# Interface mutations in a minibinder against a YdhG-like protein

The target was a YdhG-like domain-containing protein from Pseudomonadota. Its binding site comprised a patch of β-strands and the surrounding loops, one of them rich in basic residues.

Target sequence: MSDEKIEQLLRDICLNNPELHTVVQSIRALIYSLIPHASERVMYGGLIFADVTPFCGVFAYTSHISLEFSRGCDLQDPHQVLEGKGKIRRHIKIQQAGDIEAKHLKTYLLEAHQNSIEK

Starting sequence of the 64-residue minibinder: MSPRERIEAIIKELKQLKAQLDALNNQATDKASGEEAIEIDERFFRIIRKVDDLIDQLEAILAQ

In silico complex, binder last:
Amino acid sequence: MSDEKIEQLLRDICLNNPELHTVVQSIRALIYSLIPHASERVMYGGLIFADVTPFCGVFAYTSHISLEFSRGCDLQDPHQVLEGKGKIRRHIKIQQAGDIEAKHLKTYLLEAHQNSIEK
Amino acid sequence: MSPRERIEAIIKELKQLKAQLDALNNQATDKASGEEAIEIDERFFRIIRKVDDLIDQLEAILAQ
């Protein structure tokens, strides 16, 4: 919705941890390369991405990033990188740029997006 | 207790609180279905995220 809220959140992330800010920007770039029409908004102090419905969220903490899937229980998790003890929510913990490839974020983003447009 | 040991104790208490919140979230979502379960989980996530953020901040202080 508001580009100003997104820019302020990104500035806050950068002030806290410039390396994580770079990783957040890489994850955003990946999402838009895969789902060019994704919308992006700030909610709960993070970035929520949607097409028909929300399919993921990017949340920066002091020392790591969490890629959140509110319907994560529906993901197949072929690489066993999903974390979370809840009934439905799962996440992938990202600590450095190399994790984007090593934890196969593309695979999870594509499945989460497909699930979000099928219901 | 040293300042470092005090921080470690606070982290342990926050992790216990998170575990309690996770258990309550699971109990509530087990009794719900479909969109209701998602809505309940979202309300717990908003709280749990704040606990996670505090834990992360304190762990970062210990790593200095």
């Amino acid at each position: 919705m508001s580009d100003e809220k997104i820019e302020q959140l990104l500035r806050d992330i950068c002030l806290n941890n410039p390396e994580l800010h770079t990783v957040v920007q890489s994850i955003r770039a990946l999402i838009y390369s895969l789902i060019p029409h994704a919308s992006e908004r700030v909610m709960y102090g993070g970035l929520i991405f949607a097409d028909v419905t929300p399919f993921c969220g990017v949340f920066a903490y002091t020392s790591h990033i969490s890629l959140e899937f509110s319907r994560g229980c529906d993901l197949q998790d072929p690489h066993q990188v999903l974390e979370g003890k809840g009934k439905i929510r799962r996440h992938i913990k990202i600590q450095q740029a190399g994790d984007i490839e090593a934890k196969h974020l593309k695979t999870y983003l594509l499945e989460a997006h497909q699930n979000s447009i099928e219901k | 207790m040293s300042p470092r040991e005090r921080i470690e104790a606070i982290i342990k208490e926050l992790k216990q609180l998170k575990a309690q919140l996770d258990a309550l979230n699971n109990q509530a979502t087990d009794k719900a279905s479909g969109e209701e379960a998602i809505e309940i989980d979202e309300r717990f996530f908003r709280i749990i995220r704040k606990v996670d953020d505090l834990i992360d901040q304190l762990e970062a202080i210990l790593a200095q």

All structures and outcomes described here were predictions, with no affinity measurements behind them. In the starting model, helix 2 of the binder made most of the interface, running from target Ile88 and Arg89, past Tyr44 and the strand residues Phe59 and Glu68, to the Tyr61–His64 loop. Helix 1 touched target Lys87. Each variant was made from and compared with the baseline, the best design up to that point.

## The strand surface and the basic loop

Against the starting baseline, Phe45 to Tyr combined with Arg49 to Glu, both in helix 2, likely won on predicted binding. The pose shifted. Phe45 had rested against target Phe59, Glu68 and Arg89; Tyr45 left Phe59, added contact with target Arg90 and His91, and hydrogen-bonded to His91 and the backbone of target Glu83. Arg49 had bonded to the backbone of target Tyr44 and Gly45, whereas Glu49 bonded to target His64 and His91. Both polar groups plausibly suited the histidines, but their contributions could not be separated. This variant became the baseline.

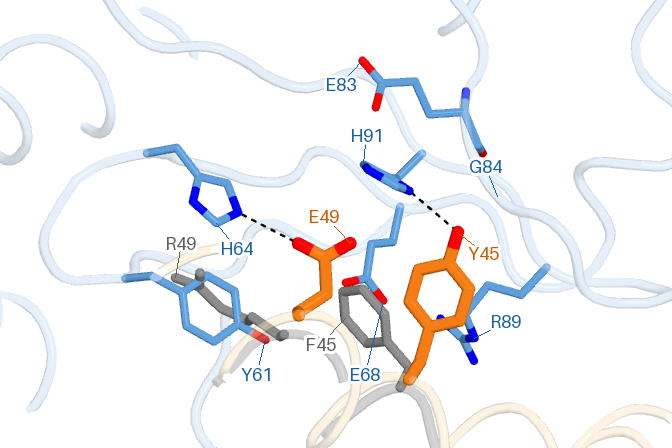
Phe45 to Tyr and Arg49 to Glu near target His64, Glu68, Glu83 and His91, with the old binder laid onto the new pose (old side chains gray, new ones orange, target residues blue). Each close-up shows one of several predicted models, with close polar atoms joined by dashes; some don't hold up in repeat predictions, and the text doesn't count them.

Versus the baseline, the Thr29 to Glu variant was predicted to be the weaker binder. Thr29, in helix 1, had only grazed target Lys87, while glutamate lay against it and bonded to its backbone. Binder Asp41 exchanged its bond to the target Ile88 backbone for a salt bridge with Arg89. These mixed changes did not clearly explain the decline.

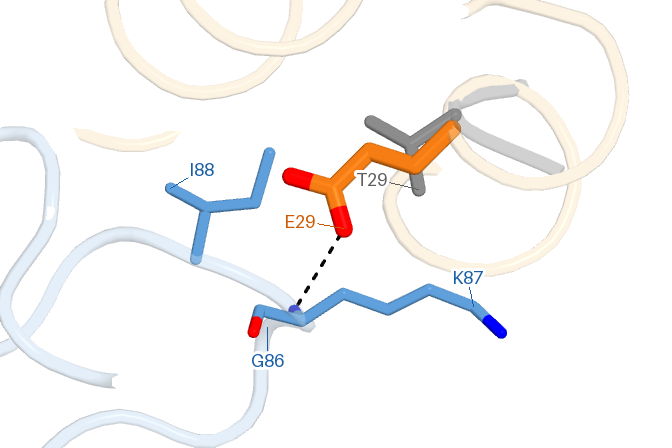
Thr29 to Glu beside target Gly86, Lys87 and Ile88.

For Glu42 to Lys, the computed consequence was that binding worsened greatly. Glu42, in helix 2, had touched target Tyr44 and formed a salt bridge with target Arg89. Lysine reached the same residues but brought a positive charge up to the arginine, presumably turning attraction into repulsion.

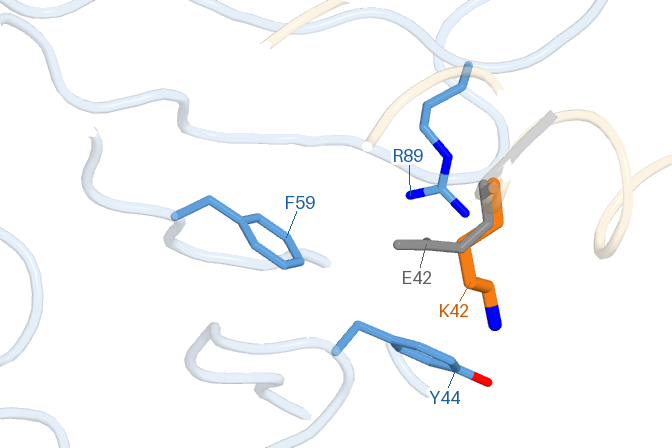
Glu42 to Lys with target Tyr44, Phe59 and Arg89.

The Glu49 to Asn variant brought neither gain nor loss in predicted binding and was not retained. Asparagine kept the contact with target Tyr61 and the hydrogen bond to His64, and bonded to target Glu68 instead of His91. Hydrogen bonding therefore seemed to matter more here than negative charge.

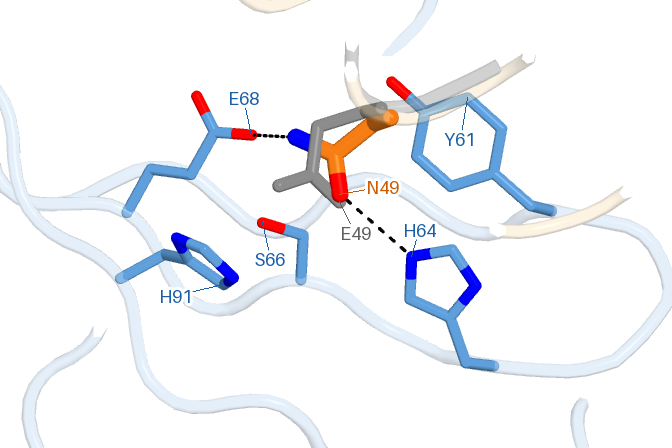
Glu49 to Asn among target Tyr61, His64, Glu68 and His91.

Against the baseline, Tyr45 to Asp likely lost on modelled binding, by a wide margin. Aspartate formed a salt bridge with target Arg89 but gave up the tyrosine's bonds to target His91 and Glu83, along with much of its packing. Its charge also lay near target Glu68, which may have added to the cost.

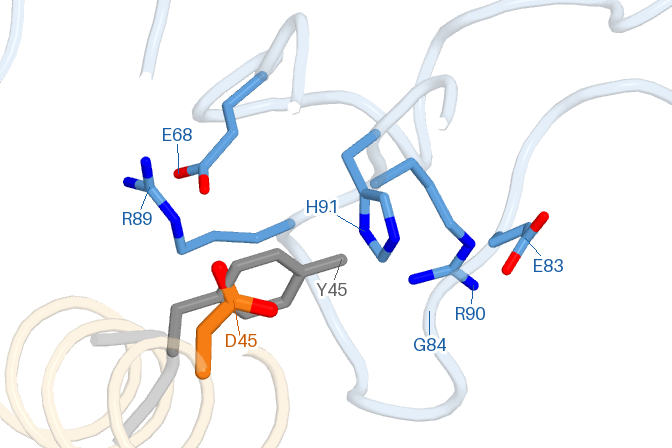
Tyr45 to Asp with target Glu68, Glu83, Arg89 and His91.

The Ile38 to Tyr variant was predicted to bind about as well as the baseline, which stayed unchanged. Ile38, in helix 2, had contacted only target Ile88; tyrosine also reached target Ser70 and hydrogen-bonded to Arg89. Losses elsewhere, including the bond from binder Glu49 to target His64, may have offset these additions.

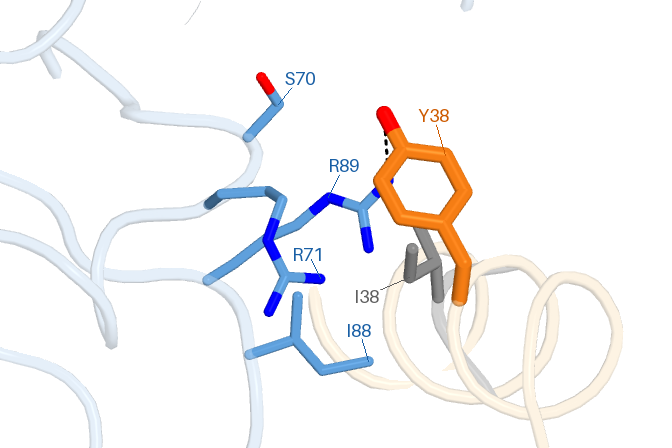
Ile38 to Tyr beside target Ser70, Arg71, Ile88 and Arg89.

With Glu42 to Asp, predicted binding worsened sharply. The shorter acid preserved the salt bridge to target Arg89 but no longer reached target Tyr44. Together with the lysine result, this suggested that position 42 needed both length and a compatible charge.

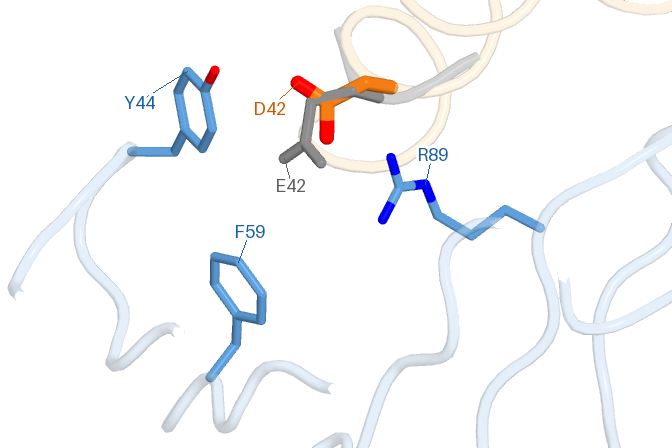
Glu42 to Asp with target Tyr44, Phe59 and Arg89.

The variant pairing Ala37 to Leu with Tyr45 to His was dropped, as it was expected to bind far worse. Ala37, in helix 2, had made only glancing contact with target Ile88, while Tyr45 had been bonded to target His91 and Glu83. The variant could not be placed reliably on the target, so its contacts were unknown, and neither mutation could be blamed alone.

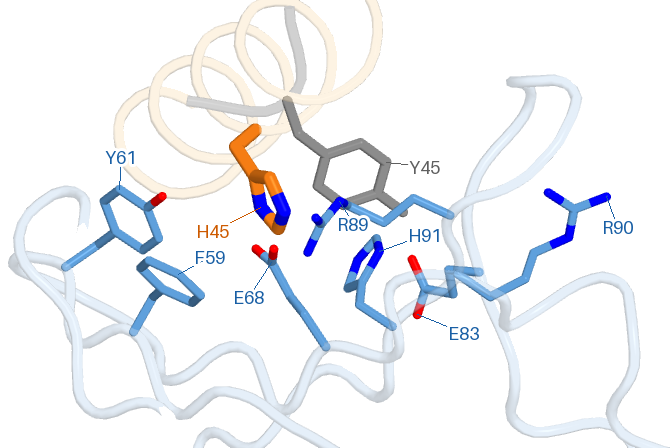
Tyr45 to His, laid onto the earlier design's pose, near target Glu68, Glu83, Arg89 and His91.

Against the baseline, Tyr45 to Asn lost heavily on predicted binding. Of the tyrosine's partners, asparagine retained only target Arg89. Because this neutral residue fared badly as aspartate had, the missing ring and hydroxyl offered a better explanation than charge alone.

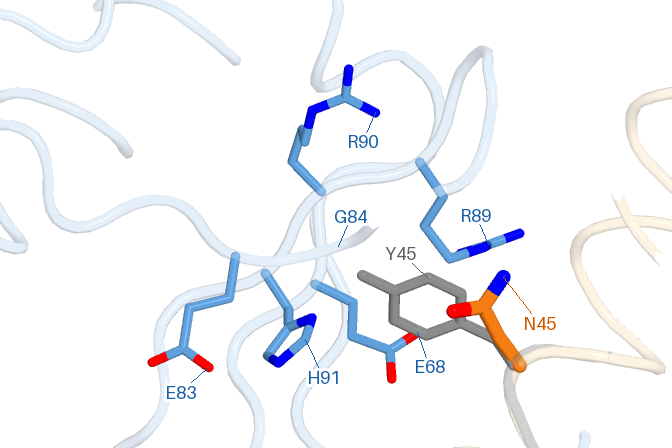
Tyr45 to Asn with target Glu68, Glu83, Arg89 and His91.

## The Tyr61–His64 loop and neighbouring surfaces

Versus the baseline, the Gln57 to Glu variant was modelled as a much weaker binder. Both side chains, late in helix 2, lay against target Thr62, and binder Asp53 traded a hydrogen bond to target His64 for one to Thr62. Another acid near binder Asp53 and Asp56 may have been unfavourable, but the contacts did not account for so large an effect.

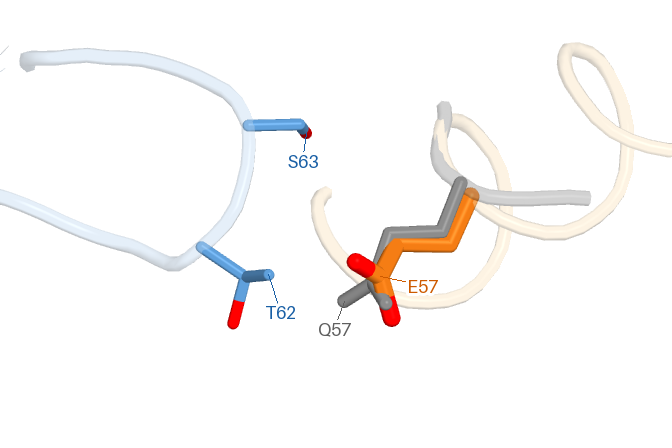
Gln57 to Glu beside target Thr62 and Ser63.

For Asp41 to Met together with Glu49 to Leu, computed binding worsened greatly. Asp41 had hydrogen-bonded to the backbone of target Ile88 and Arg89, and Glu49 to target His64 and His91. Hydrophobic side chains would be poor substitutes in such bonds, although no dependable pose emerged to confirm this, and the two effects were not separated.

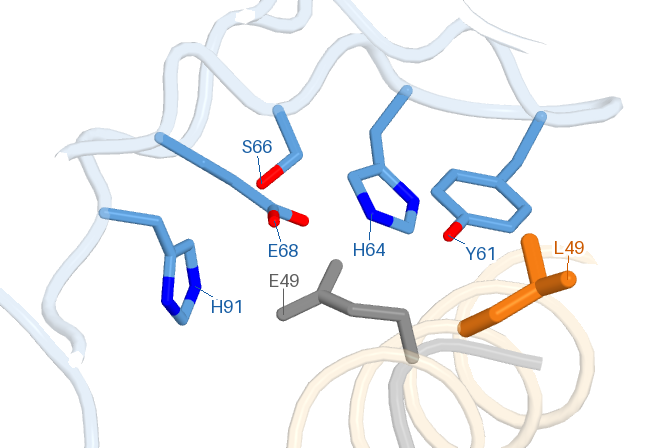
Glu49 to Leu, laid onto the earlier design's pose, near target Tyr61, His64 and His91.

The Asp52 to Tyr variant was discarded, with far poorer predicted binding. Asp52, in helix 2, had formed a salt bridge with target Lys93. The variant's placement was uncertain, so loss of that charge pair and the bulk of the ring both remained possible causes.

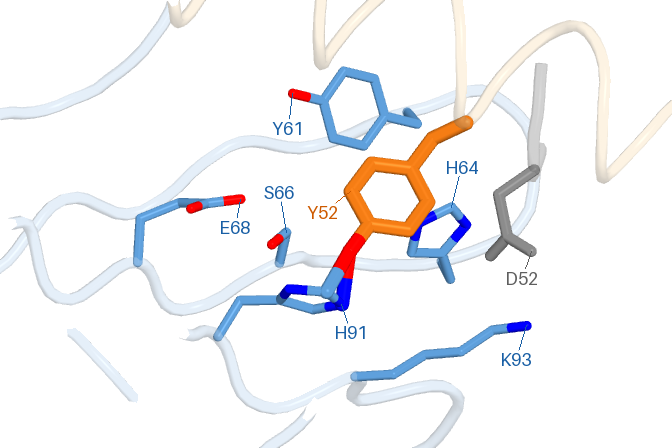
Asp52 to Tyr with target Tyr61, His64, His91 and Lys93.

Against the baseline, Glu42 to Met combined with Gln57 to His likely lost on computed binding. Methionine still contacted target Tyr44 and Arg89 and added Phe59, but could not form the salt bridge. His57 scarcely reached target Thr62, and binder Glu49 and Asp53 lost bonds to target His64 and Ser63, respectively. The added packing apparently did not repay the polar losses, though either mutation could have been responsible.

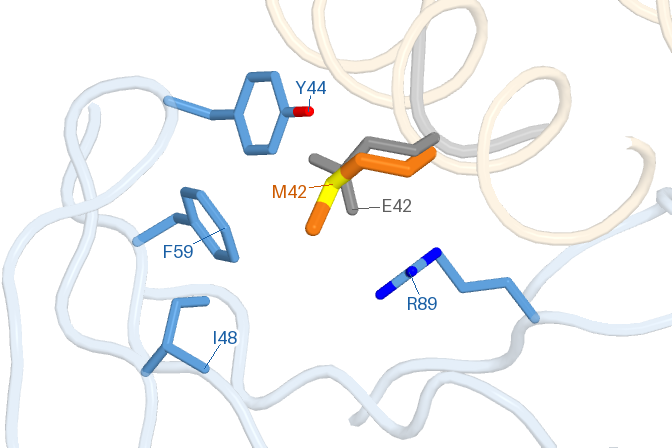
Glu42 to Met among target Tyr44, Ile48, Phe59 and Arg89.

Versus the baseline, the Ala60 to Arg variant was predicted to be the stronger binder. Ala60, near the end of helix 2, had no persistent target contact, and arginine only brushed target Ser63. So light a touch explained little; a positive charge may also have helped to balance this acidic stretch of the binder. Arg60 was carried forward with Tyr45 and Glu49.

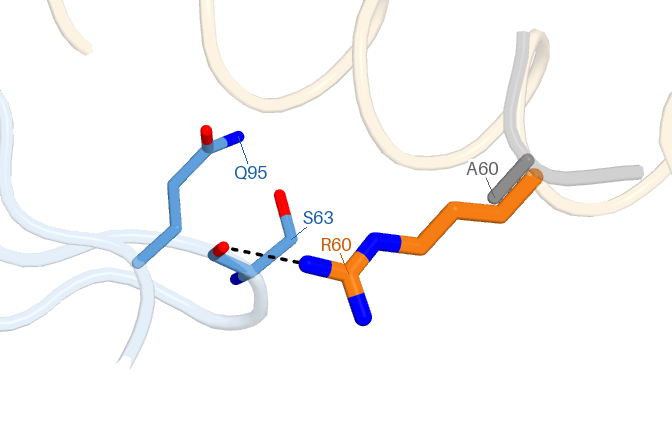
Ala60 to Arg with target Ser63 and Gln95.

## The Lys85–Arg89 loop and the adjoining strands

With Asp41 to Glu, predicted binding improved. Aspartate had bonded to the backbone of target Ile88 and Arg89. Glutamate kept those bonds, added one to the Lys87 backbone, and lay along the target loop from Gly86 to Arg89. Its extra methylene probably let the carboxylate fit the loop's backbone amides better, outweighing losses such as the bond from binder Tyr45 to target Glu83. Glu41 joined the baseline.

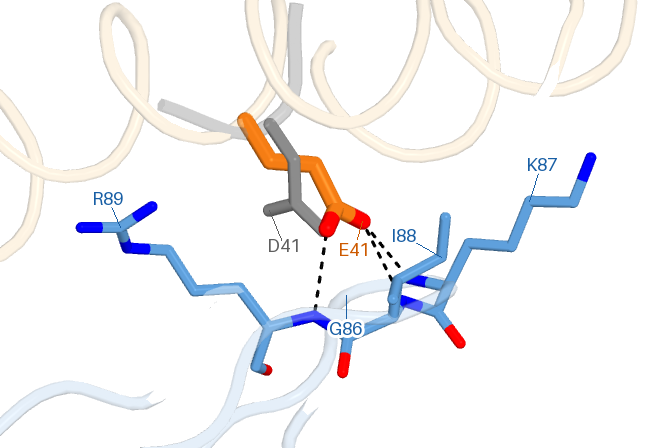
Asp41 to Glu beside target Gly86, Lys87, Ile88 and Arg89.

The Tyr45 to Leu variant was dropped, being expected to bind much worse. Leucine touched only target Glu68, giving up the contact with target Arg89 and both the packing and the hydrogen bond with His91. Hydrophobicity alone appeared unable to replace a long aromatic side chain with a polar tip.

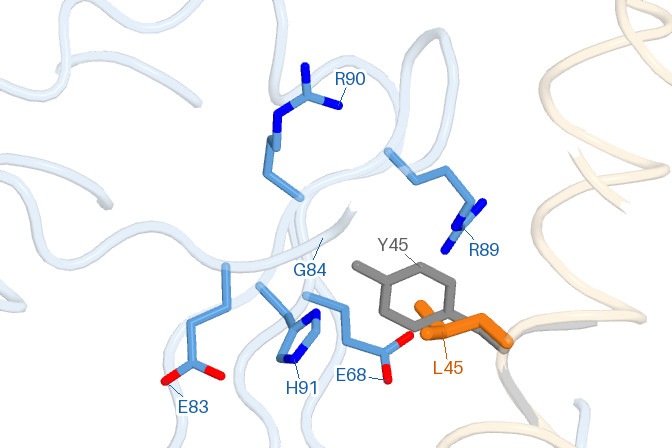
Tyr45 to Leu with target Glu68, Arg89 and His91.

Against the baseline, Thr29 to Val likely tied on modelled binding, and threonine was kept. In this baseline Thr29 lay against target Lys87 and bonded to it through its own backbone. Valine preserved only the packing, while binder Asp30 gained a salt bridge to the same lysine. Given the earlier glutamate result, a small branched side chain seemed to suit this position.

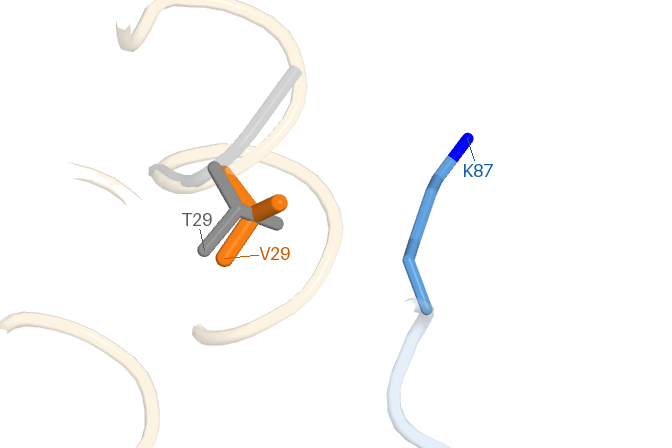
Thr29 to Val beside target Lys87.

For Asp22 to Asn together with Asp52 to Ala, the predicted consequence was much weaker binding. Asp22, in helix 1, had rested on target Lys85, and Asp52 had paired with target Lys93. Removing acids that faced lysines plausibly reduced electrostatic attraction, but the variant gave no trustworthy pose and neither mutation was tested alone.

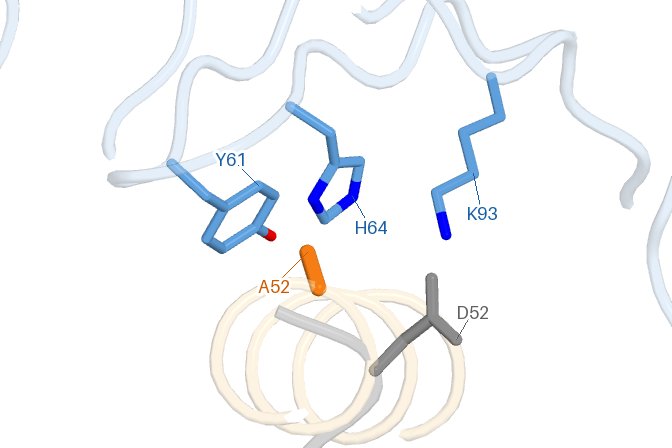
Asp52 to Ala, laid onto the earlier design's pose, near target Tyr61, His64 and Lys93.

The variant combining Glu39 to Met with Tyr45 to Thr was set aside, as it was predicted to bind worse. At position 39 in helix 2, a hydrogen bond to target Tyr44 became a packing contact. Thr45 kept target Arg89 but lost Glu68 and His91. The decline was milder than with other replacements of Tyr45, but whether Met39 compensated could not be determined.

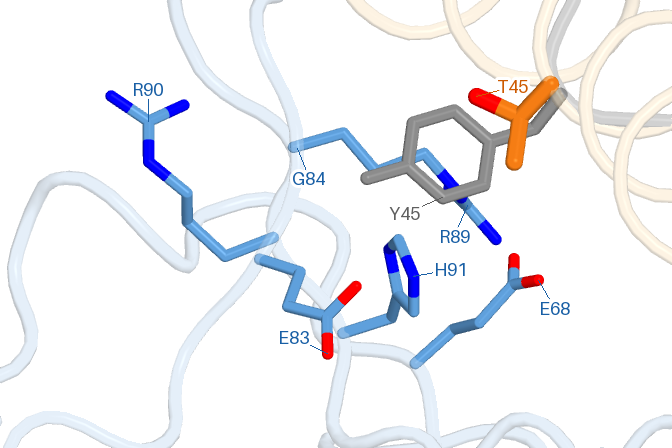
Tyr45 to Thr with target Glu68, Arg89 and His91.

## The interface as a whole

The best design carried Asp41 to Glu, Phe45 to Tyr, Arg49 to Glu and Ala60 to Arg. It was predicted to bind far better than the starting design, and its interface was modelled with confidence.

Final sequence: MSPRERIEAIIKELKQLKAQLDALNNQATDKASGEEAIEIEERFYRIIEKVDDLIDQLERILAQ

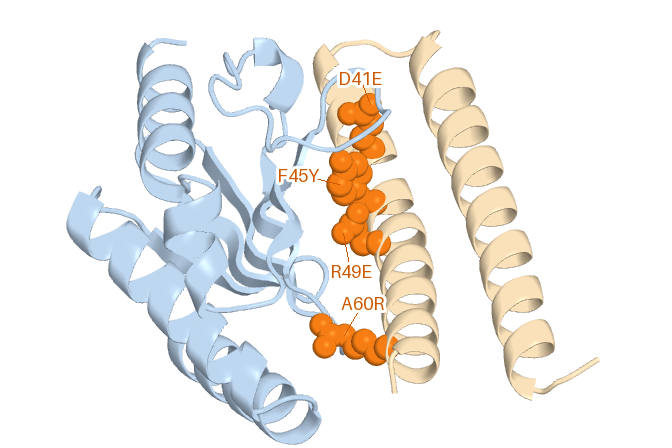
The whole final complex, with the target in pale blue, the binder in pale orange and the side chains that differ from the start as orange spheres.

Overall, the predictions favoured a helix presenting a tyrosine among well-placed acids. Binder Tyr45 packed against target Glu68, Arg89 and His91 and bonded to the histidine, and every variant that replaced it fared worse. Glutamate was preferred to aspartate at position 41, where it reached the target Lys87–Arg89 backbone, and at position 42, where it spanned target Tyr44 and Arg89. Position 49 accepted either glutamate or asparagine as a partner for target His64. Further along the helix, the favoured design kept Asp52 opposite target Lys93, Asp53 against the target Tyr61–His64 loop and neutral Gln57 by target Thr62, with arginine at position 60.

Positions 29 and 38 offered some latitude, tolerating valine and tyrosine, respectively. The predictions argued against smaller side chains at 45, a positive or shortened one at 42, glutamate at 29 or 57, loss of the acid at 52, and hydrophobic residues at 41 and 49 together.